A binder for this site had to cover exposed hydrophobic side chains on a helix, accommodate the charged residues around them, and satisfy the backbone of a neighboring strand. The target was a RelE/ParE family toxin from a type II toxin-antitoxin system of Gammaproteobacteria, and the binder was a nanobody. All structures and changes in binding described here were predicted, not measured.

Target sequence: MTRSDEYMNSLKAKLWQLLRQPKTGKARPELSPDIYSASVTSHIIFYRIHQKELQVIRILHARQDVTRHL

Starting nanobody: QVQLVETGGGLVQAGGSLRLSCVASGGTLTLIAVGWFRQAPGKERDFVAGIDVDDGITYYQDSVKGRFTISRDNAKNTVYLQMNSLKPEDTAVYYCKAVFRVPGGGIELIVVWGRGTLVTVSS

A model of the two together, with the target as the first chain:
Amino acid sequence: MTRSDEYMNSLKAKLWQLLRQPKTGKARPELSPDIYSASVTSHIIFYRIHQKELQVIRILHARQDVTRHL
Amino acid sequence: QVQLVETGGGLVQAGGSLRLSCVASGGTLTLIAVGWFRQAPGKERDFVAGIDVDDGITYYQDSVKGRFTISRDNAKNTVYLQMNSLKPEDTAVYYCKAVFRVPGGGIELIVVWGRGTLVTVSS
Repeated sequence: MTRSDEYMNSLKAKLWQLLRQPKTGKARPELSPDIYSASVTSHIIFYRIHQKELQVIRILHARQDVTRHL
Repeated sequence: QVQLVETGGGLVQAGGSLRLSCVASGGTLTLIAVGWFRQAPGKERDFVAGIDVDDGITYYQDSVKGRFTISRDNAKNTVYLQMNSLKPEDTAVYYCKAVFRVPGGGIELIVVWGRGTLVTVSS
């Protein structure tokens, strides 16, 4: 199992939590009205909610400038 | 390019069984997880069951444990929801949701969902 696989396993657990309850993440209106985030280990999941459903997800390292990657 | 198609819904008597299918087409994207959700009339959409593609770990809402089984046919990119001992309260539109990983150096995921398939359980 590679380091990427270990991160993916951790991210999958958080992903299932968010798929079940998308609005449990932190709202990020300074980025966009429909963007939320959630922390998992050294990474941050950024995602959009559309029609009450979680959509496009980007996962960035916590030290990255999110505005350059969203 | 990425599509989900749910099939297998229908009308069934209480105590009966149905098998739902979710065919996920991702092109170059890698499927990493699939979940079934349902929405009954007048209710919010609710989680039913999920499966992690790489290790086969499954997840179930308590109300369906022991009655529903999620499984995957890797050869056909198809995920199934076997529903046994169906009850009238299982009546809902069932939606498949899939998570795909985008190829590249970072980790980017796309979540897609289908249009749903209706399951009606009569008493």

Numbering is sequential along each chain and follows no antibody scheme. At the start, the binder's A33, F47 and Y59 lay against target W16, while D52, D54 and D55 in CDR2 gathered around target K12. CDR3 ran along the strand, making backbone hydrogen bonds to target I57 and I59. Each step applied replacements to the parent sequence, meaning the best design so far, and was compared with it.

Step 1 combined G35N, I107M and E108W, and ranked worse. In the parent, G35 had grazed target W16, I107 had rested on target I59, and E108 had formed a salt bridge with target R58. The variant could not be placed reliably, so its contacts offered no explanation.

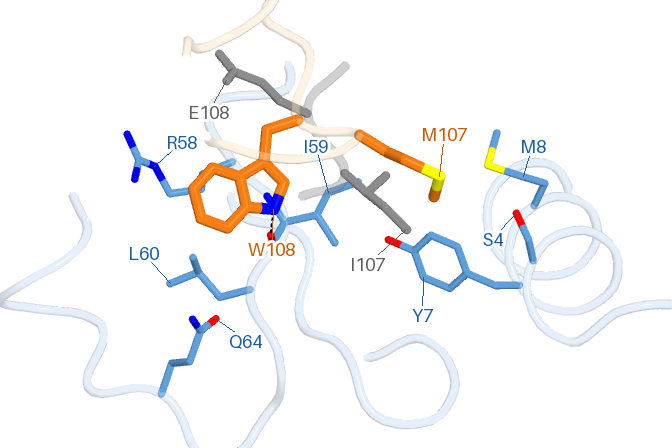
E108W and I107M near target R58 and I59, with old side chains in gray, new ones in orange and target residues in blue. These views use one predicted model apiece and draw its polar contacts as dashes; the text counts only contacts that most of the models share.

Step 2, I32F with E108I, came out behind in the prediction. I32 in CDR1 had only brushed target K12, and isoleucine at 108 removed the charge that had paired with target R58. Without a dependable model of the complex, neither replacement could be singled out.

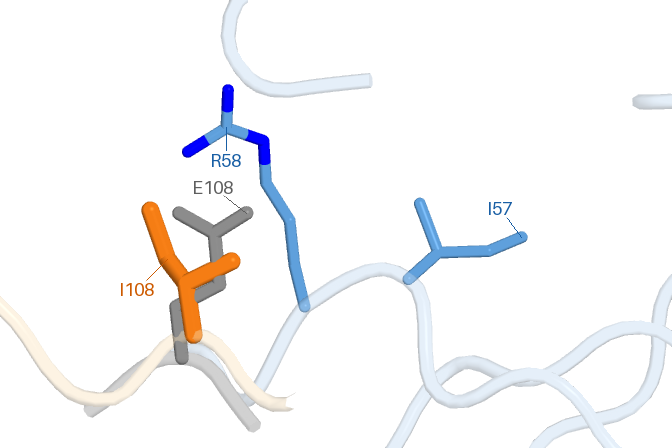
E108I beside target I57 and R58.

In step 3, D52P, V99I and E108F were disfavored by the calculation. D52 had hydrogen-bonded to target W16, and V99 had contacted target L15. A proline side chain cannot make that hydrogen bond, nor can phenylalanine keep the salt bridge at 108, but the uncertain pose left these as possible reasons only.

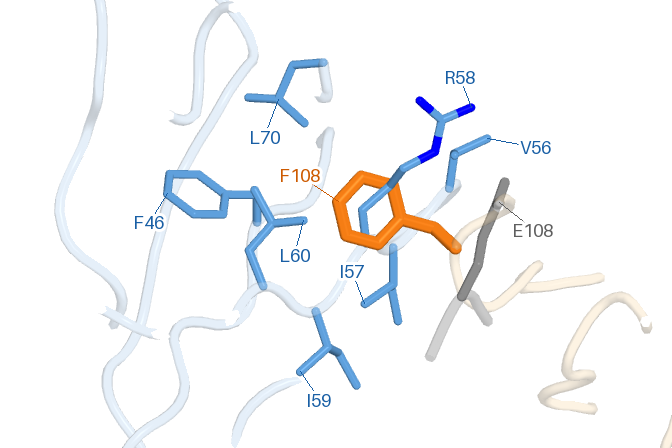
E108F near target V56, I57 and R58, with the variant overlaid on the parent's pose.

Step 4 introduced D52N, F100W and V102I, which together were computed to be unfavorable. Of the original residues, only D52 had steadily engaged the target, at K12 and W16. No trustworthy binding geometry emerged, and the cause remained open.

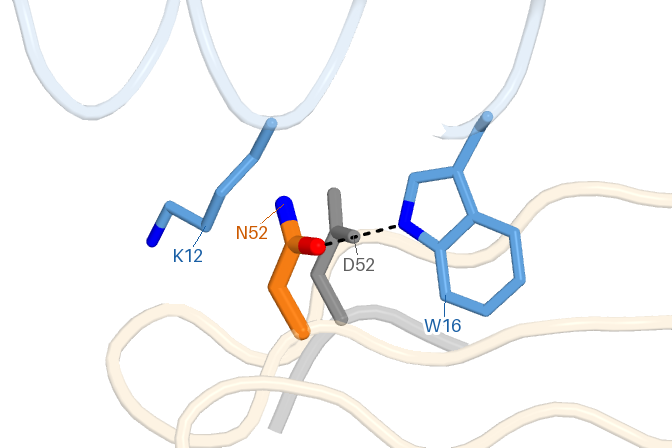
D52N beside target K12 and W16.

Step 5 paired I32F with G105P and was predicted to be beneficial. Where isoleucine had skimmed target K12, F32 packed against target L15, plausibly because the larger ring reached more of the helix's hydrophobic surface. Position 105 had no lasting contact before or after, although proline may have stiffened CDR3. Their contributions were not separated, and both entered the parent sequence.

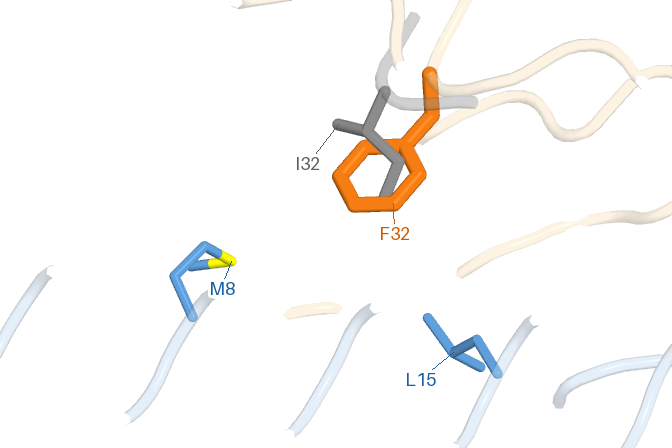
I32F with target M8 and L15.

With A33L, D52N and I107R, step 6 came out ahead, and all three were carried forward. A33 had reached only target W16, whereas L33 spanned target K12, L15 and W16, suggesting a better filled interface. N52 retained the contact with target K12 and the hydrogen bond to target W16, and D54 now also leaned on that lysine. R107 preserved the backbone bond to target I59 but gave up the packing there.

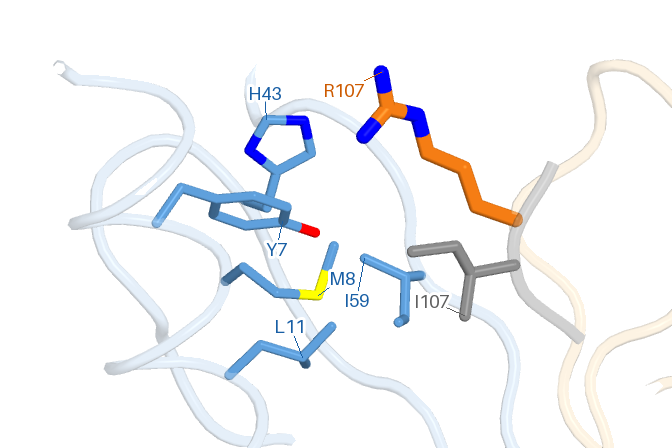
I107R among target Y7, H43 and I59.

Step 7 made F32R, G35R and N52D, and ranked far worse. In the current parent, F32 had covered target M8, K12 and L15, with G35 just touching target W16. The variant's placement was unresolved. Two arginines may have been too bulky and too charged for a hydrophobic patch already bordered by basic residues.

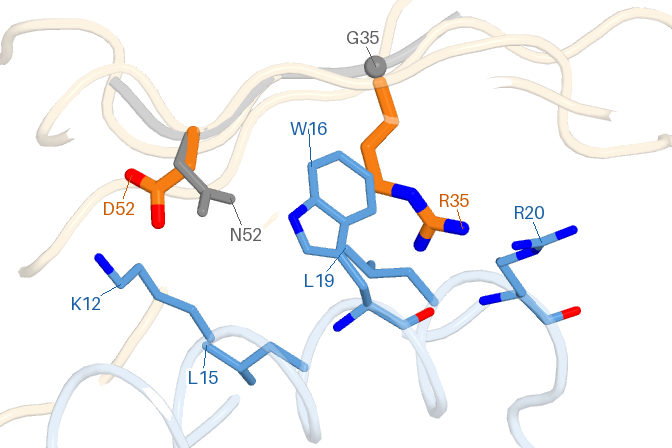
G35R and N52D near target K12, W16 and L19, with the variant superimposed on the parent's pose.

L33M and V111P, in step 8, were predicted to be deleterious. M33 lost target K12, and neighboring F32 lost target L15. P111 no longer reached target L19 and dropped the backbone hydrogen bond to target Q55, consistent with proline lacking an amide hydrogen. A new hydrogen bond from W113 to target E53 evidently did not compensate.

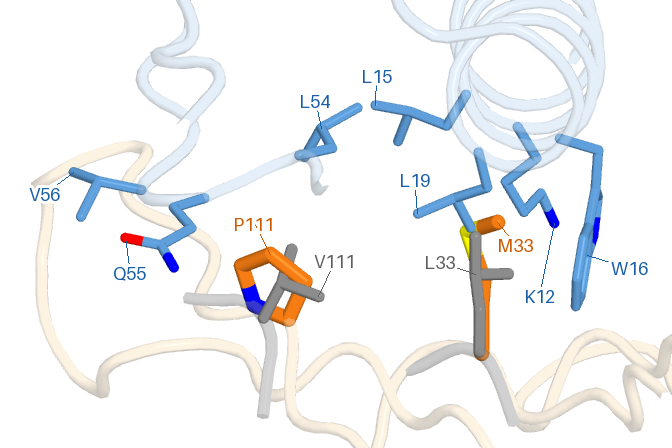
V111P and L33M with target L15, W16, L19 and Q55.

The calculation disfavored step 9, which made D55W and Y59V. These CDR2 replacements removed a salt bridge to target K12 and an aromatic contact with target W16. The nanobody was modelled in a different pose, with V59 on target L15, L19 and L54, and W55 faintly touching target K23 and K52. The original pair may have helped set its orientation.

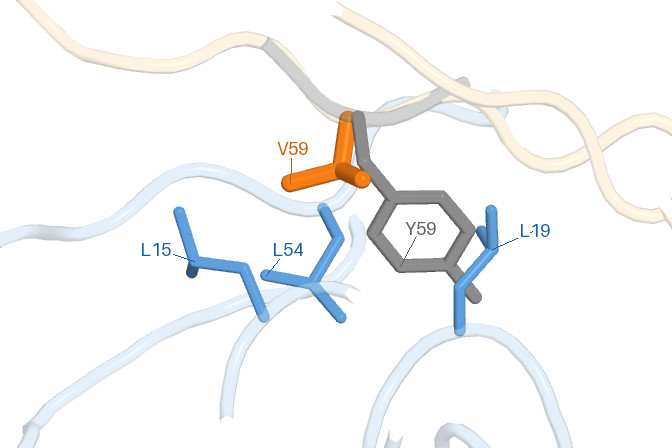
Y59V near target L15, L19 and L54, with the old binder overlaid on the new pose.

Step 10 brought R101L, R107I and E108I, and came out far behind. I107 packed against target I59 but lacked the backbone bond, I108 had no steady contact in place of the salt bridge to target R58, and V111 lost target I57. This suggested a loosening of CDR3 along the strand. Position 101 had no persistent target contact with either residue.

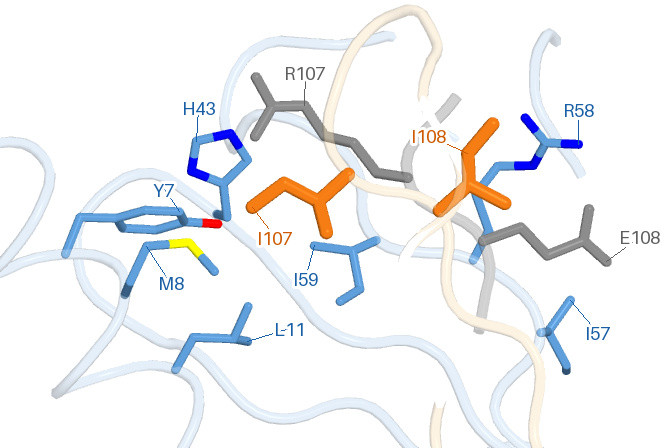
R107I and E108I alongside target I57, R58 and I59.

In step 11, R107L with E108Y was predicted to be about neutral. L107 kept the backbone bond to target I59 and added packing on it. Y108 exchanged the salt bridge for contact with target V56, while F32 lost target L15. The gains and losses may have cancelled, and the parent sequence stayed.

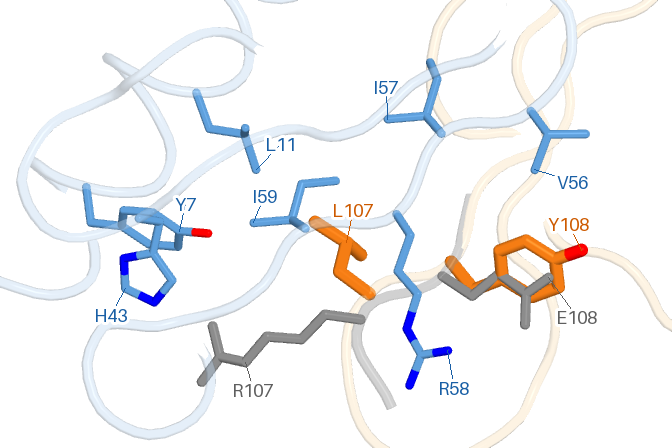
R107L and E108Y near target V56, R58 and I59.

Step 12, L33F plus L109K, was computed to be strongly unfavorable. L33 had fitted against the helix, and L109 had bridged helix and strand through target L15, I57 and I59. No reliable complex was obtained. Burying a lysine among those nonpolar groups was a likely cost, though the phenylalanine could also have crowded the helix.

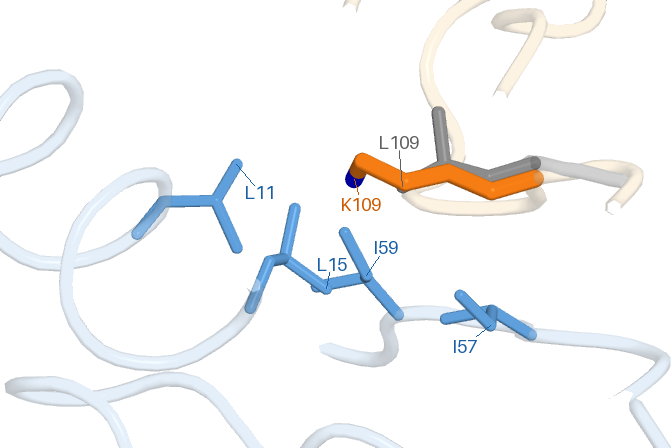
L109K among target L15, I57 and I59, with the variant placed on the parent's pose.

F32Y, Y59F and L109D together ranked far worse in step 13. D109 held the backbone bond to target I57 but lost all of leucine's packing, again suggesting that charge suited this spot poorly. The pose shifted, Y32 retained only target K12, and D54 stopped packing on that lysine. F59 still lay against target W16.

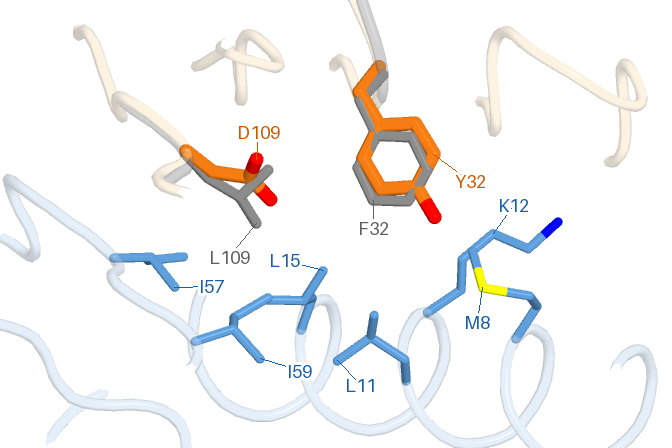
L109D and F32Y with target M8, K12, L15 and I57.

Step 14 combined L29S, R107I and E108I and ranked about level with the parent, which was retained. I107 both packed on target I59 and kept its backbone bond, while I108 rested on target R58 in place of the salt bridge. Position 29 stayed off the interface. Step 10 had carried the same replacements at 107 and 108, so its large drop may have reflected an indirect cost of R101L, or the absence of L29S.

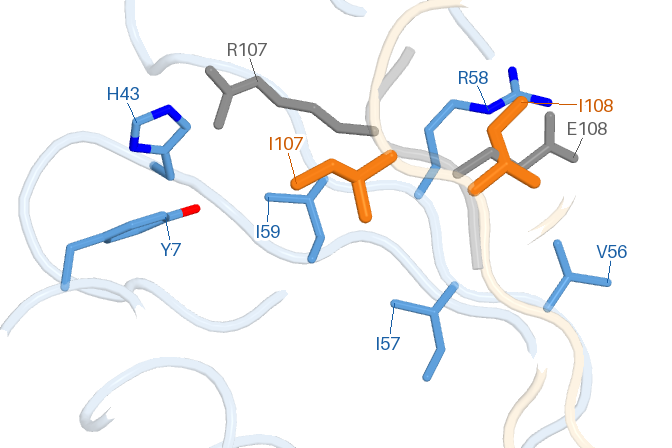
R107I and E108I next to target H43, R58 and I59.

In step 15, L29S, K97R and E108I were favored by the calculation and joined the parent sequence. K97 had contacted target L19 and paired with target E53. R97 instead hydrogen-bonded to the backbone of target L19 and L54, a reach that suits arginine's several donor groups, and W113 gained a hydrogen bond to target E53. I108 only skirted the strand and S29 made no steady contact. K97R was the likeliest contributor, but the comparison with step 14 did not isolate it, since position 107 also differed.

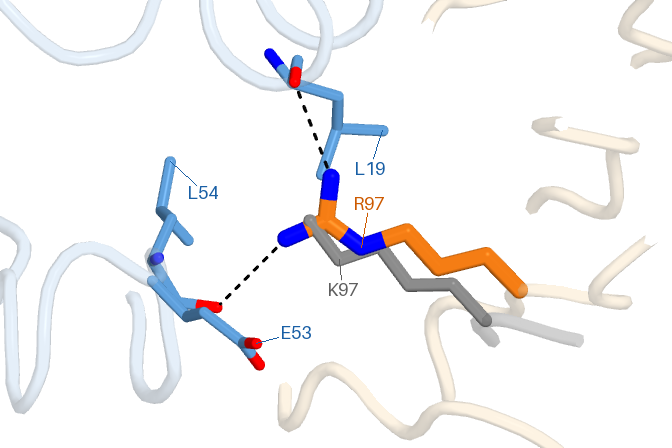
K97R with target L19, E53 and L54.

Step 16 made G35D and N52R, a pair predicted to be strongly deleterious. G35 had sat at the edge of target W16, and N52 had bonded to that ring while touching target K12. The variant had no credible pose. An acid might have fitted poorly in the glycine's space, and arginine might have repelled the lysine.

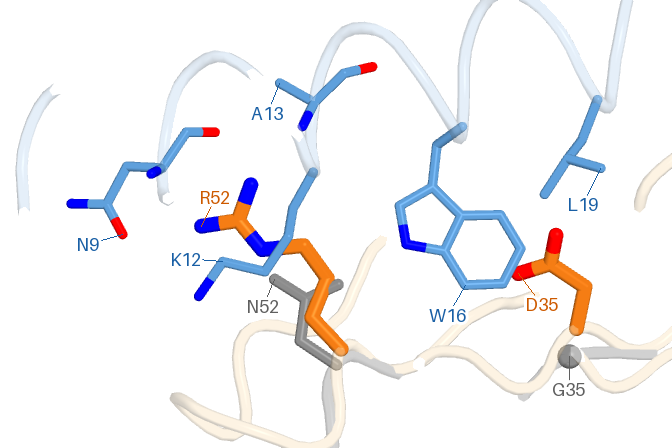
N52R and G35D near target K12 and W16, with the variant laid over the parent's pose.

N52D with I108L, in step 17, came out far behind in the prediction. D52 gained a salt bridge to target K12 but lost the hydrogen bond to target W16. L33 and D54 stopped packing on target K12 and F32 left target M8, although F37 gained target R20. L108 touched the strand as lightly as I108 had, so disturbance around 52 seemed the more likely cause, even though aspartate had made that hydrogen bond in the starting design.

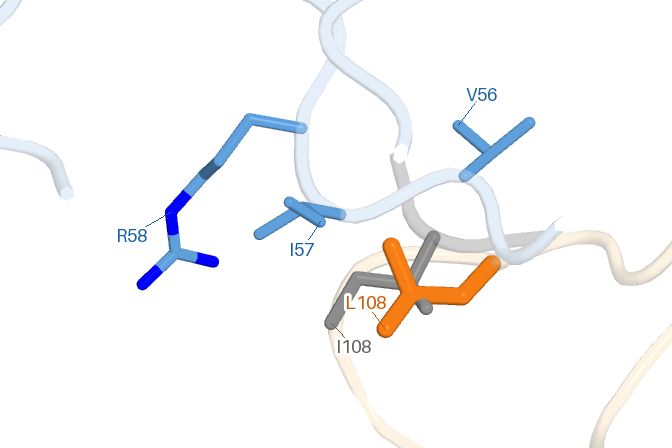
I108L beside target V56, I57 and R58.

Step 18 introduced Y59V, R107Y and L109M, and ranked worse. V59 still contacted target W16. Y107 kept its interactions with target I59 but lacked the hydrogen bond that R107 made to target H43 in this parent. M109 retained its backbone bond without packing on target L15 and I57. V111 also lost target Q55 and W113 its bond to target E53, suggesting a poorer fit along the strand.

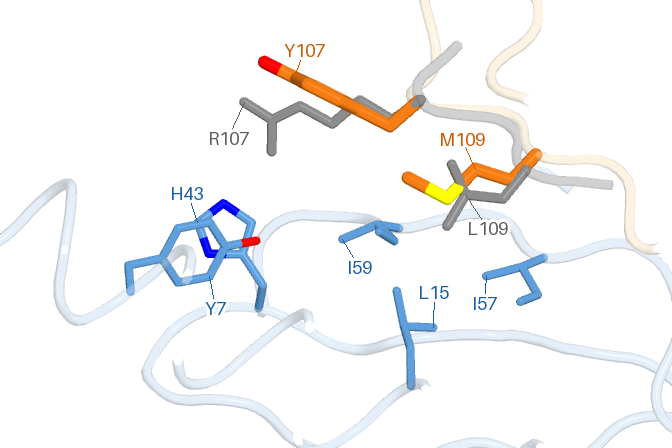
R107Y and L109M with target L15, H43, I57 and I59.

The best design was the one from step 15, which ranked far better than the start and had a confidently predicted interface. It carried L29S, I32F, A33L, D52N, K97R, G105P, I107R and E108I.

Final nanobody: QVQLVETGGGLVQAGGSLRLSCVASGGTSTLFLVGWFRQAPGKERDFVAGINVDDGITYYQDSVKGRFTISRDNAKNTVYLQMNSLKPEDTAVYYCRAVFRVPGPGRILIVVWGRGTLVTVSS

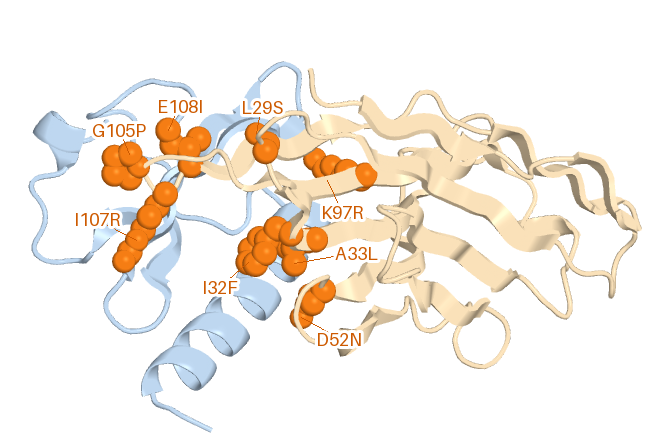
The whole final complex, with the target in pale blue, the binder in pale orange and side chains that differ from the start as orange spheres.

On the helix, the predictions favored hydrophobic cover from F32 and L33 over target M8, K12, L15 and W16, with aromatic F37, F47 and Y59 around target W16, L19 and R20. The preferred CDR2 had neutral N52 bonded to target W16 and acidic D54 and D55 paired with target K12. Along the strands, they favored backbone hydrogen bonds from binder positions 107, 109 and 111, with aliphatic L109 and V111 linking strand to helix. R97 supplied hydrogen bonds to the target backbone, R107 to target H43 and W113 to target E53, while the salt bridge at 108 was dispensable.

Because replacements came in groups, the warnings rest on combinations. The predictions disfavored designs with charge at 32 or 109, proline at 52 or 111, larger polar residues in place of G35, or a charged residue at 52 once asparagine was established there.